Student: Which surface of the target does this antibody Fv cover?

The target, a Morganellaceae type II toxin-antitoxin system RelE/ParE family toxin: MFELSVIKAAEKEIMKLPAGLKAEMLTGLETLRKYGAFLKEPVVRDLHRDGLKELRIRSHEGCARGVFFFYWGNHIIIVHVFQKKTQKTPKQVLELAHERMKEMIRRLK

The starting design: VH: QVQLVQSGAEVKKPGASVKVSCKAFGYTEVSNNLHWVRQAPGQGLEWVGWIHPFLGSTNYAQKFQGRVTMTRDTSISTAYMELSRLRSDDTAVYYCARGINPRRTLSIWGQGTMVTVSS VL: DIQMTQSPSSVSASVGDRVTIACRASESISDYLNWYQQRPGKAPQLLIYAASNLQSGVPSRFSGSGSGTDFTLTINSLQPEDFATYYCQQGYDLSWTFGGGTKLEIK

This is the structural model for those sequences.
């Protein structure tokens, strides 16, 4: 259904995940590619910032998140991946993902 | 600028397999699908399938399902297409191609690899 | 799979002519229709994406139109370098398909 693109920074972030979370993230991205906009809570959460959404991943090693947006052409673009370890401000994560989204859209022009 | 460079021409007998490589040079900000397209002599373009070079997921045209395998080696930025149980009508130029950024297009093409299947 | 039908299969024309090539999809593909030019012995080159957008570096004498199932490539004031084969391609589905091609020959 959808075409999926991963920015290089997000590729590096995926590769740094613990092995179990990495495996679940890759599976989750494939599910996202297949089902896209049909995925809802608890699998996908709207971040309420310019169309940013997050894919929620869990394993025995903890939780991880993949932040993405929908783009023209039935595209899903993955902009940030992180392991949810300790309390960190959601604002810092959201700002990084948002900055990466804006830069990607600018380059698509 | 991204460039795609393919392996050299191949001559094969019916029943054999061929594996064509496609190496990417240059930087891209985004991993998106790499496509394989073939063209028999004097004929039109025929889509074979795609592979996502980071994720490794694939999608093949129904005609090639069961005979084609696409793989990649991320450490050397190279994708592969292997076609098995070759027959004479598999004789074609095989191209790899991709888009720049997520636009469902093929804006970057390899130079093509001639595969000749003859008995 | 979505079938793409191009017409005509070939056309003879003179430098300066206006040429129109048609492409029809077996089901709606919205505007996910691309056009390619292929000169003999060369890889195809993208001309038009999303039905009507010119790829960077493509001369303005090329234009595309259409949506849904019926699409048109138009070349205004044909130049000698335009004698080539033209292909439409749908990118709507995950399984892509090309039209059969239209060979544009010098009259």
């Amino acid at each position: 259904m959808f075409e999926l693109s991963v920015i290089k920074a997000a590729e590096k972030e995926i590769m740094k995940l613990p092995a179990g979370l990495k495996a679940e993230m890759l599976t989750g991205l494939e599910t996202l590619r297949k089902y896209g906009a049909f995925l809802k809570e608890p699998v996908v959460r709207d971040l309420h910032r310019d169309g940013l959404k997050e894919l929620r991943i869990r394993s025995h090693e903890g939780c991880a998140r993949g932040v993405f947006f929908f783009y023209w052409g039935n595209h899903i673009i993955i902009v940030h991946v992180f392991q949810k370890k300790t309390q960190k401000t959601p604002k810092q994560v959201l700002e990084l993902a948002h900055e990466r989204m804006k830069e990607m859209i600018r380059r698509l022009k | 600028q991204v460039q795609l460079v393919q392996s050299g021409a191949e001559v094969k007998k019916p029943g054999a397999s061929v594996k064509v490589s496609c190496k990417a040079f240059g930087y891209t900000e985004v991993s998106n699908n790499l496509h394989w397209v073939r063209q028999a002599p004097g004929q039109g373009l025929e889509w074979v399938g795609w592979i996502h070079p980071f994720l490794g997921s694939t999608n093949y045209a129904q005609k090639f399902q069961g005979r084609v395998t696409m793989t990649r080696d991320t450490s050397i930025s190279t994708a592969y297409m292997e076609l098995s149980r070759l027959r004479s009508d598999d004789t074609a130029v095989y191209y790899c191609a991709r888009g720049i950024n997520p636009r469902r297009t093929l804006s970057i093409w390899g130079q093509g690899t001639m595969v000749t299947v003859s008995s | 799979d979505i079938q793409m039908t191009q017409s005509p299969s070939s056309v003879s024309a003179s430098v300066g002519d206006r040429v129109t090539i048609a492409c029809r999809a077996s089901e709606s593909i919205s505007d996910y229709l691309n056009w390619y030019q292929q000169r003999p012995g060369k890889a195809p080159q993208l001309l038009i994406y999303a039905a009507s957008n010119l790829q960077s570096g493509v001369p303005s004498r090329f234009s595309g139109s259409g949506s849904g199932t019926d699409f048109t490539l138009t070349i205004n004031s044909l130049q000698p370098e335009d004698f080539a084969t033209y292909y439409c391609q749908q990118g709507y589905d995950l399984s892509w398909t090309f039209g059969g091609g239209t060979k544009l020959e010098i009259k």

Tutor: It covers the target's first strand, around Leu4 to Ile7, neighbouring helices, and the loop around Trp72. Residues are numbered sequentially along each chain, not by an antibody scheme. Every structure and binding effect here is computed, not measured.

Student: Call the best design so far the parent. Is heavy p.Tyr27Trp a gain-of-affinity replacement?

Tutor: No, predicted affinity is essentially unchanged. Either ring at this CDR-H1 position rests against target Lys8, so the larger one seems to add little. Tyrosine stays.

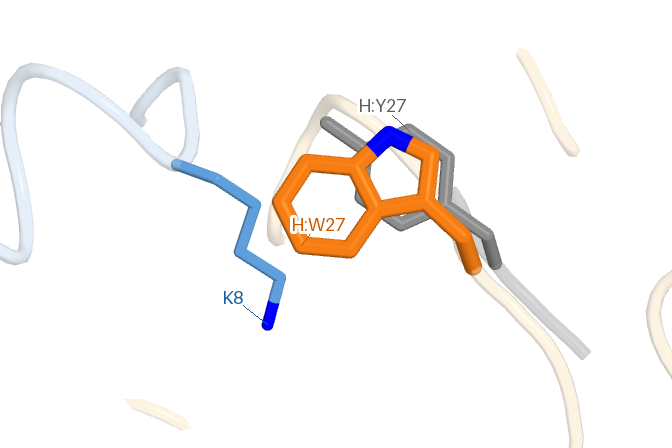
Heavy p.Tyr27Trp beside target Lys8, with the old side chain gray, the new one orange and target residues blue. Dashes in these pictures mark polar contacts in a single prediction; the text counts only contacts that most of the models share.

Student: Is binding worse or better with heavy p.Asn32Gln?

Tutor: Neither, by prediction. Both amides in CDR-H1 only graze target Ser5. Hydrogen bonds appear from heavy Ser31 to the target's Val6 backbone and from heavy Ser57 to target Glu30, but without a clear benefit, so the parent stands.

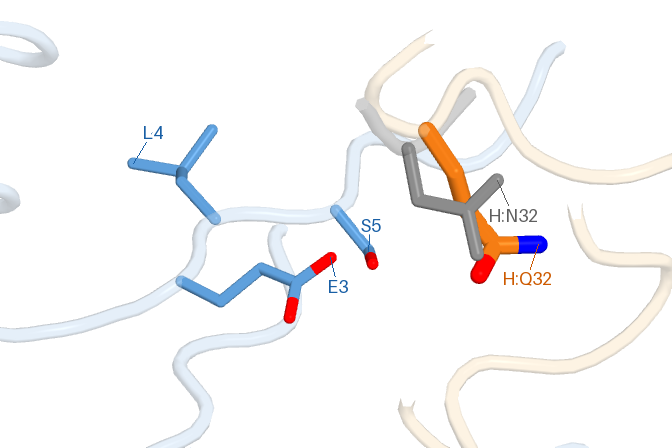
Heavy p.Asn32Gln with target Glu3, Leu4 and Ser5.

Student: If the heavy p.Arg103Ile variant were built, would it beat the parent?

Tutor: It is predicted to, and it becomes the parent. Arginine in CDR-H3 hydrogen-bonds to the backbone of target Leu108, whereas isoleucine nestles against target Tyr71, His75 and Leu108. That largely nonpolar patch plausibly suits a branched hydrocarbon. Heavy Asn101 and Pro102 give up their packing there, while heavy Ser57 gains a hydrogen bond to target Glu30.

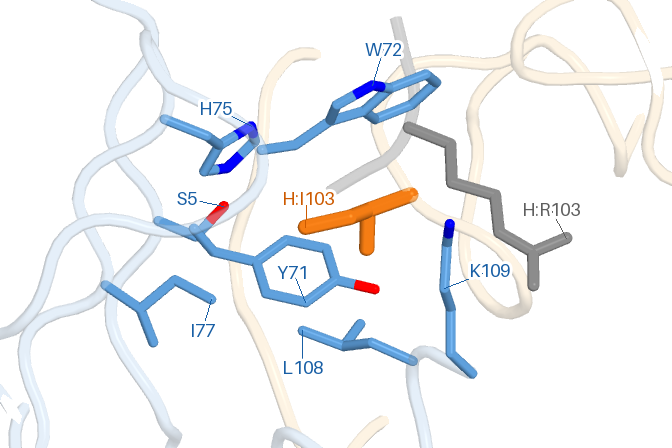
Heavy p.Arg103Ile with target Tyr71, His75, Leu108 and their neighbours.

Student: How would you describe the impact of heavy p.Trp50Tyr on binding?

Tutor: Negative, as modelled, so tryptophan stays. Its broad ring in CDR-H2 lies against target Arg33, and tyrosine offers a hydrogen bond instead. An aromatic face may serve that arginine better, though the bond between heavy Ser57 and target Glu30 also disappears.

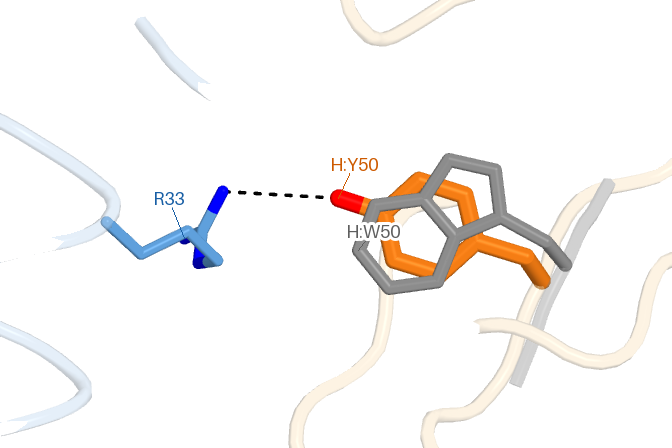
Heavy p.Trp50Tyr beside target Arg33.

Student: Is the heavy p.Ser31Met version a better binder than the parent?

Tutor: No, it is predicted to be poorer and is dropped. This CDR-H1 position keeps its backbone pairing with target Val6, but methionine has no hydroxyl to hydrogen-bond with target Glu11. That loss probably explains the decline.

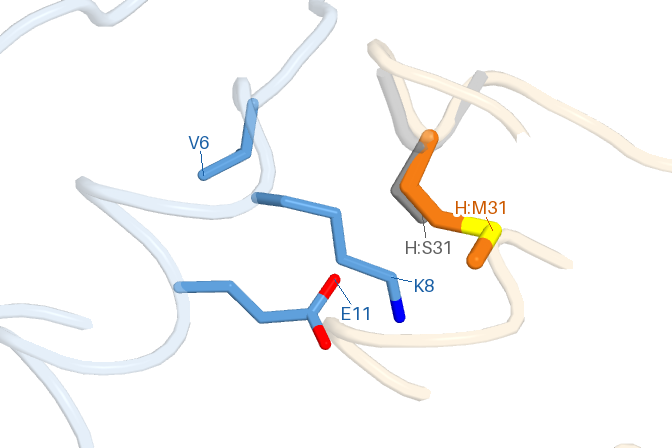
Heavy p.Ser31Met with target Val6, Lys8 and Glu11.

Student: Do heavy p.Tyr27Lys and p.Phe54Tyr together raise affinity?

Tutor: No, predicted affinity falls sharply, and neither is kept. Lysine loses the contact with target Lys8 and brings a like charge to that area. In CDR-H2, phenylalanine touches target Glu11, Ile14, Met15 and Leu26; tyrosine loses Met15, and its hydroxyl may sit poorly in this mostly greasy site. Either replacement, or both, could be responsible.

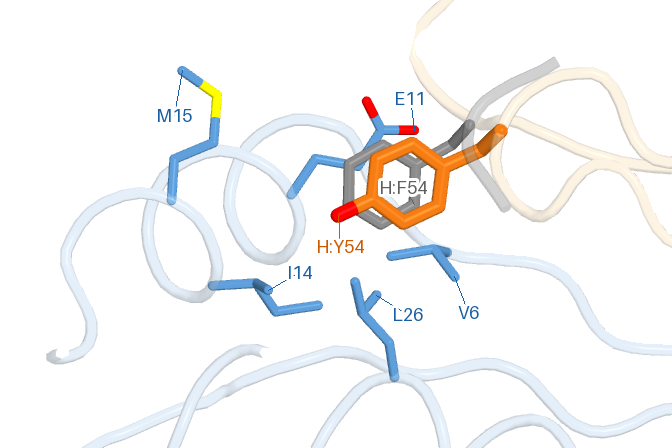
Heavy p.Phe54Tyr with target Glu11, Ile14, Met15 and Leu26.

Student: Does heavy p.Asn101Tyr make binding worse or better?

Tutor: Neither; computed binding is about the same, so asparagine stays. It only brushes target Arg107 and Leu108 from CDR-H3, whereas tyrosine leans on both. The contacts do not explain why this extra packing earns nothing.

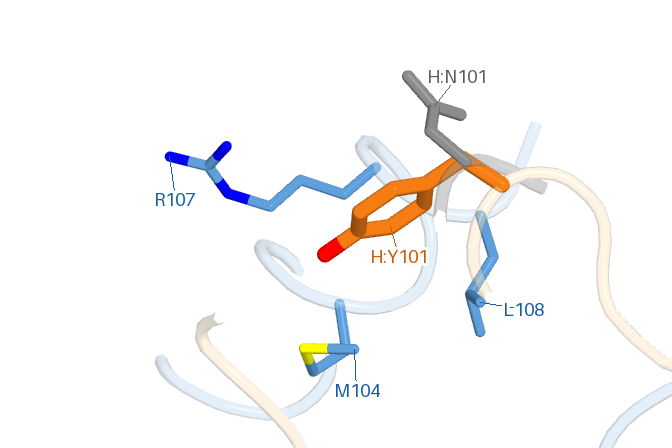
Heavy p.Asn101Tyr with target Met104, Arg107 and Leu108.

Student: Would a variant with heavy p.Tyr27His and p.Glu29Met beat the parent?

Tutor: Probably not; they are predicted to be even, and the parent stands. Histidine loses steady contact with target Lys8. Methionine preserves CDR-H1's backbone bond to that lysine and its packing against target Arg107. It sacrifices the Arg107 salt bridge, but reaches target Met104 and removes a negative charge near target Glu103. These gains and losses may cancel.

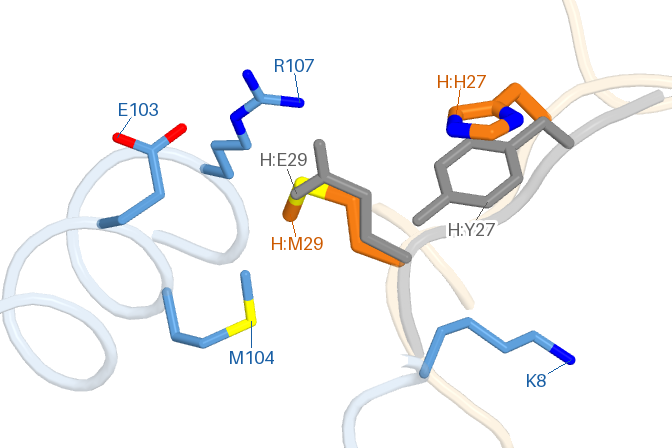
Heavy p.Tyr27His and p.Glu29Met with target Lys8, Glu103, Met104 and Arg107.

Student: What impact does light p.Leu94Gly have on binding?

Tutor: A positive one, by prediction, and this variant becomes the parent. Leucine in CDR-L3 rests on target Met1, while glycine merely skims target Met1 and Glu3. However, light Trp96 now packs against and hydrogen-bonds to that glutamate, and light Tyr92 gains a backbone hydrogen bond to target Asn74. Removing the bulky hydrophobic group may let the loop settle closer.

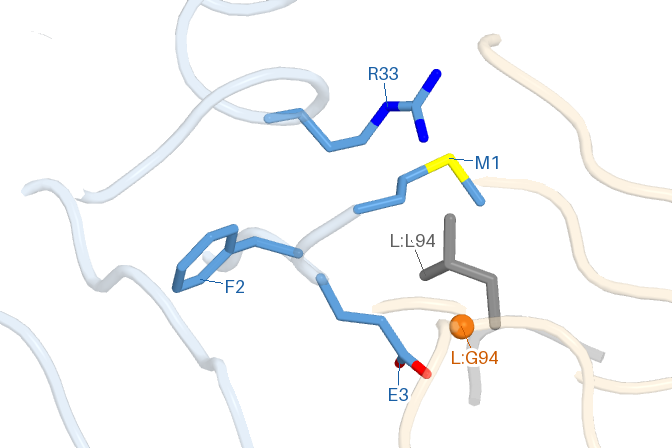
Light p.Leu94Gly with target Met1, Phe2, Glu3 and Arg33.

Student: Is the light p.Asp31Glu version a better binder than this parent?

Tutor: No, they are modelled as on par, so aspartate stays. The longer acid in CDR-L1 loses the hydrogen bond to target Trp72, and light Tyr32 lets go of target Asn74. Those contacts appear dispensable here.

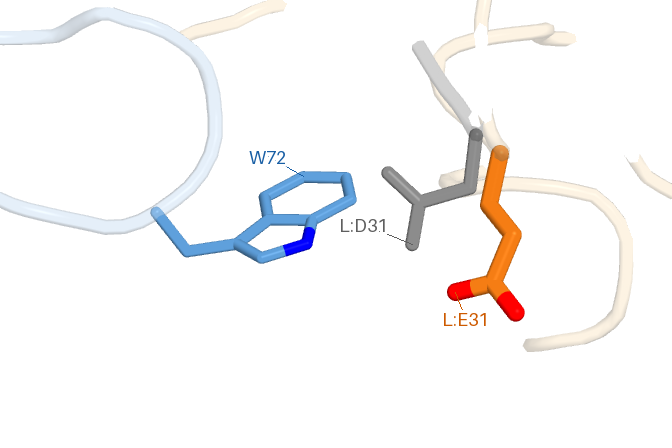
Light p.Asp31Glu beside target Trp72.

Student: Does heavy p.Val30Thr bring a gain in affinity?

Tutor: No, expected affinity hardly moves, and valine remains. Threonine has a similar branched shape, keeps this CDR-H1 position against target Ser5, Ile7 and Met104, and adds target Val6. Shape may matter more than polarity at this spot.

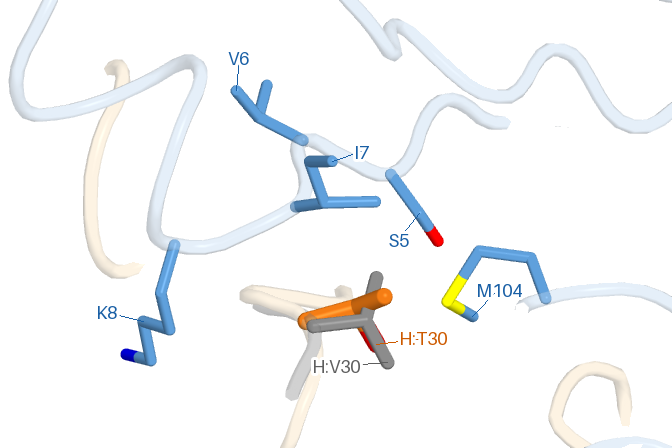
Heavy p.Val30Thr with target Ser5, Val6, Ile7 and Met104.

Student: Is binding worse or better with light p.Gly94Asn?

Tutor: Neither, in the prediction, so glycine stays. Asparagine turns a glancing contact into a hydrogen bond to the backbone of target Met1. Heavy-chain contacts shift both ways: Leu55 gains target Leu29, for example, while Ile103 loses target Leu108. The earlier benefit therefore seems to come from removing leucine more than from anything unique to glycine.

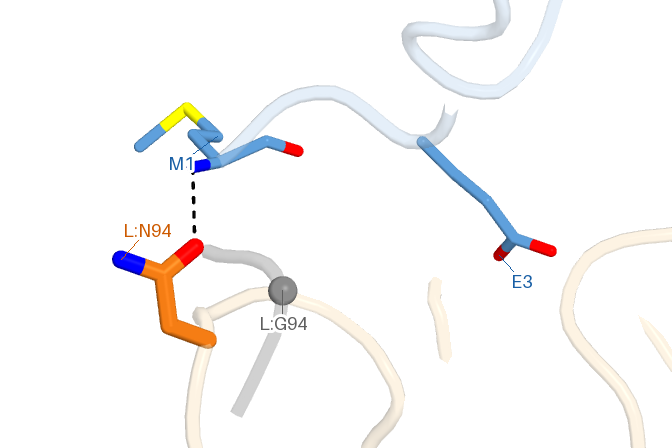
Light p.Gly94Asn with target Met1 and Glu3.

Student: If built, would heavy p.Asn101Arg with p.Ile103His outdo the parent?

Tutor: Probably not; it is predicted to fall short and is set aside. Arginine hydrogen-bonds to the backbone of target Leu108, a residue that asparagine only grazes. Histidine lies against target Trp72, abandoning isoleucine's contacts with target His75 and Leu108. Among other shifts, heavy Arg104 loses its salt bridge to target Glu3. Losing isoleucine's nonpolar fit is a plausible cause, but the two replacements cannot be separated.

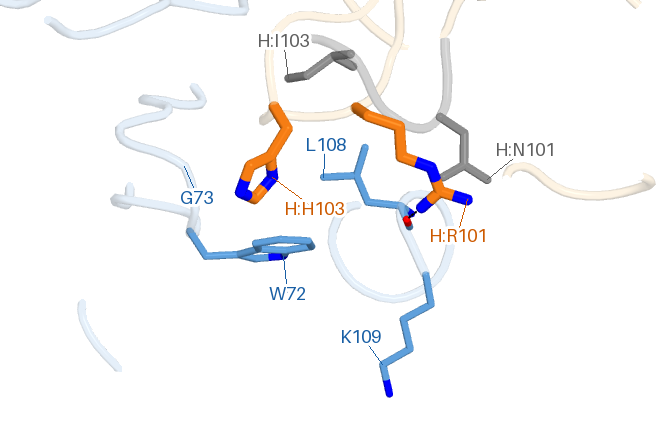
Heavy p.Asn101Arg and p.Ile103His with target Trp72, Gly73, Leu108 and Lys109, with the old binder laid onto the new pose.

Student: How would you describe the effect of heavy p.Thr28Ser with p.Arg104Leu?

Tutor: Negligible, as computed, so neither is carried forward. Serine, like threonine, scarcely reaches target Lys8 from CDR-H1. In CDR-H3, leucine forfeits arginine's salt bridge to target Glu3 and its bonds to the backbone of target Gly73 and Asn74, but still presses against target Trp72 and His75. New packing of heavy Asn32 on target Ser5 and heavy Leu55 on target Leu4 may compensate.

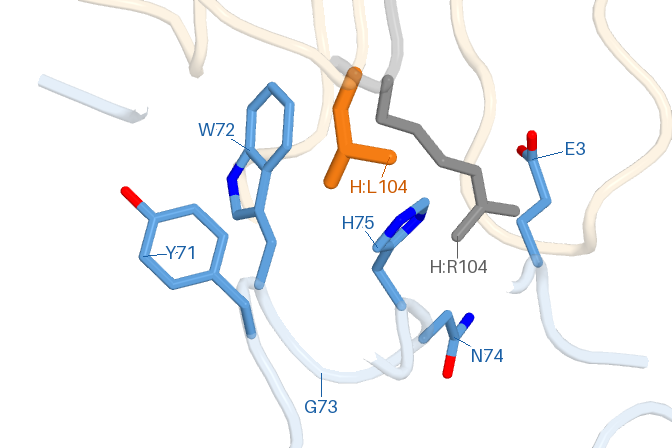
Heavy p.Arg104Leu with target Glu3 and Tyr71 through His75.

Student: Is the version with light p.Tyr32His and p.Asn53Arg a better binder than the parent?

Tutor: Yes, it is predicted to be better, and both are kept. Tyrosine in CDR-L1 spreads over target Trp72, Gly73 and Asn74, bonding to the Asn74 backbone. The smaller histidine concentrates on Trp72, packing against it and bonding to its backbone. Heavy Arg104 trades its contacts with target Gly73 for hydrogen bonds to target Asn74 and His75. Neither residue at light position 53, in CDR-L2, makes steady target contact, but that does not establish that histidine alone is responsible.

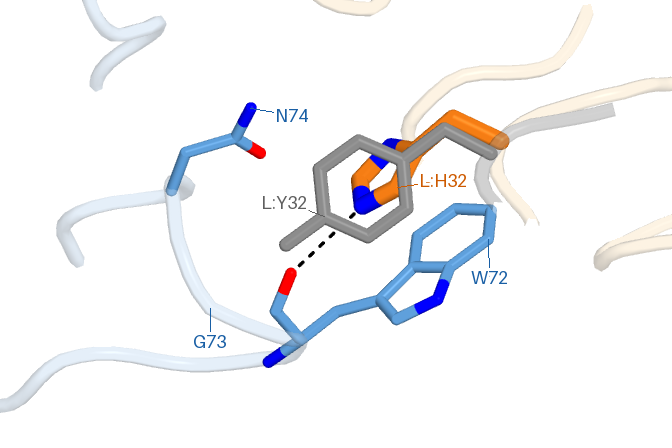
Light p.Tyr32His with target Trp72, Gly73 and Asn74.

Student: Which design is best overall?

Tutor: The one carrying heavy p.Arg103Ile with light p.Tyr32His, p.Asn53Arg and p.Leu94Gly. Its predicted binding is far better than the starting design's, and its interface is modelled with confidence.

Its sequence: VH: QVQLVQSGAEVKKPGASVKVSCKAFGYTEVSNNLHWVRQAPGQGLEWVGWIHPFLGSTNYAQKFQGRVTMTRDTSISTAYMELSRLRSDDTAVYYCARGINPIRTLSIWGQGTMVTVSS VL: DIQMTQSPSSVSASVGDRVTIACRASESISDHLNWYQQRPGKAPQLLIYAASRLQSGVPSRFSGSGSGTDFTLTINSLQPEDFATYYCQQGYDGSWTFGGGTKLEIK

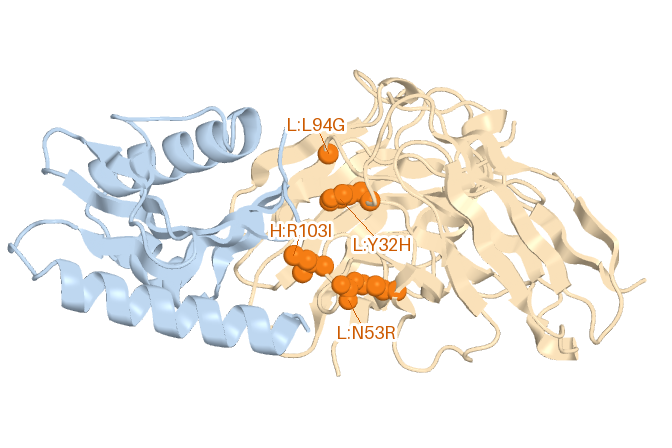
The whole final complex, with the target pale blue, the binder pale orange and side chains that differ from the start as orange spheres.

Student: What does this target want from a binder?

Tutor: The predictions favor backbone pairing from heavy Glu29 and Ser31 to target Lys8 and Val6, with a small hydrogen-bond donor at heavy 31 for target Glu11. They favor a broad aromatic at heavy 50 against target Arg33, and a branched hydrophobe at heavy 103 against target Tyr71, His75 and Leu108. Heavy Phe54 covers the patch around target Ile14 and Met15.

In the light chain, they favor glycine or asparagine at 94, apparently letting Trp96 reach target Glu3, and His32 against target Trp72, at least when paired with Arg53.

They disfavor leucine at light 94, methionine at heavy 31, tyrosine at heavy 50 and arginine at heavy 103. They also count against heavy Arg101 with His103, and most strongly against heavy Lys27 with Tyr54. Simply adding packing, as at heavy 30 or 101, brings no predicted gain.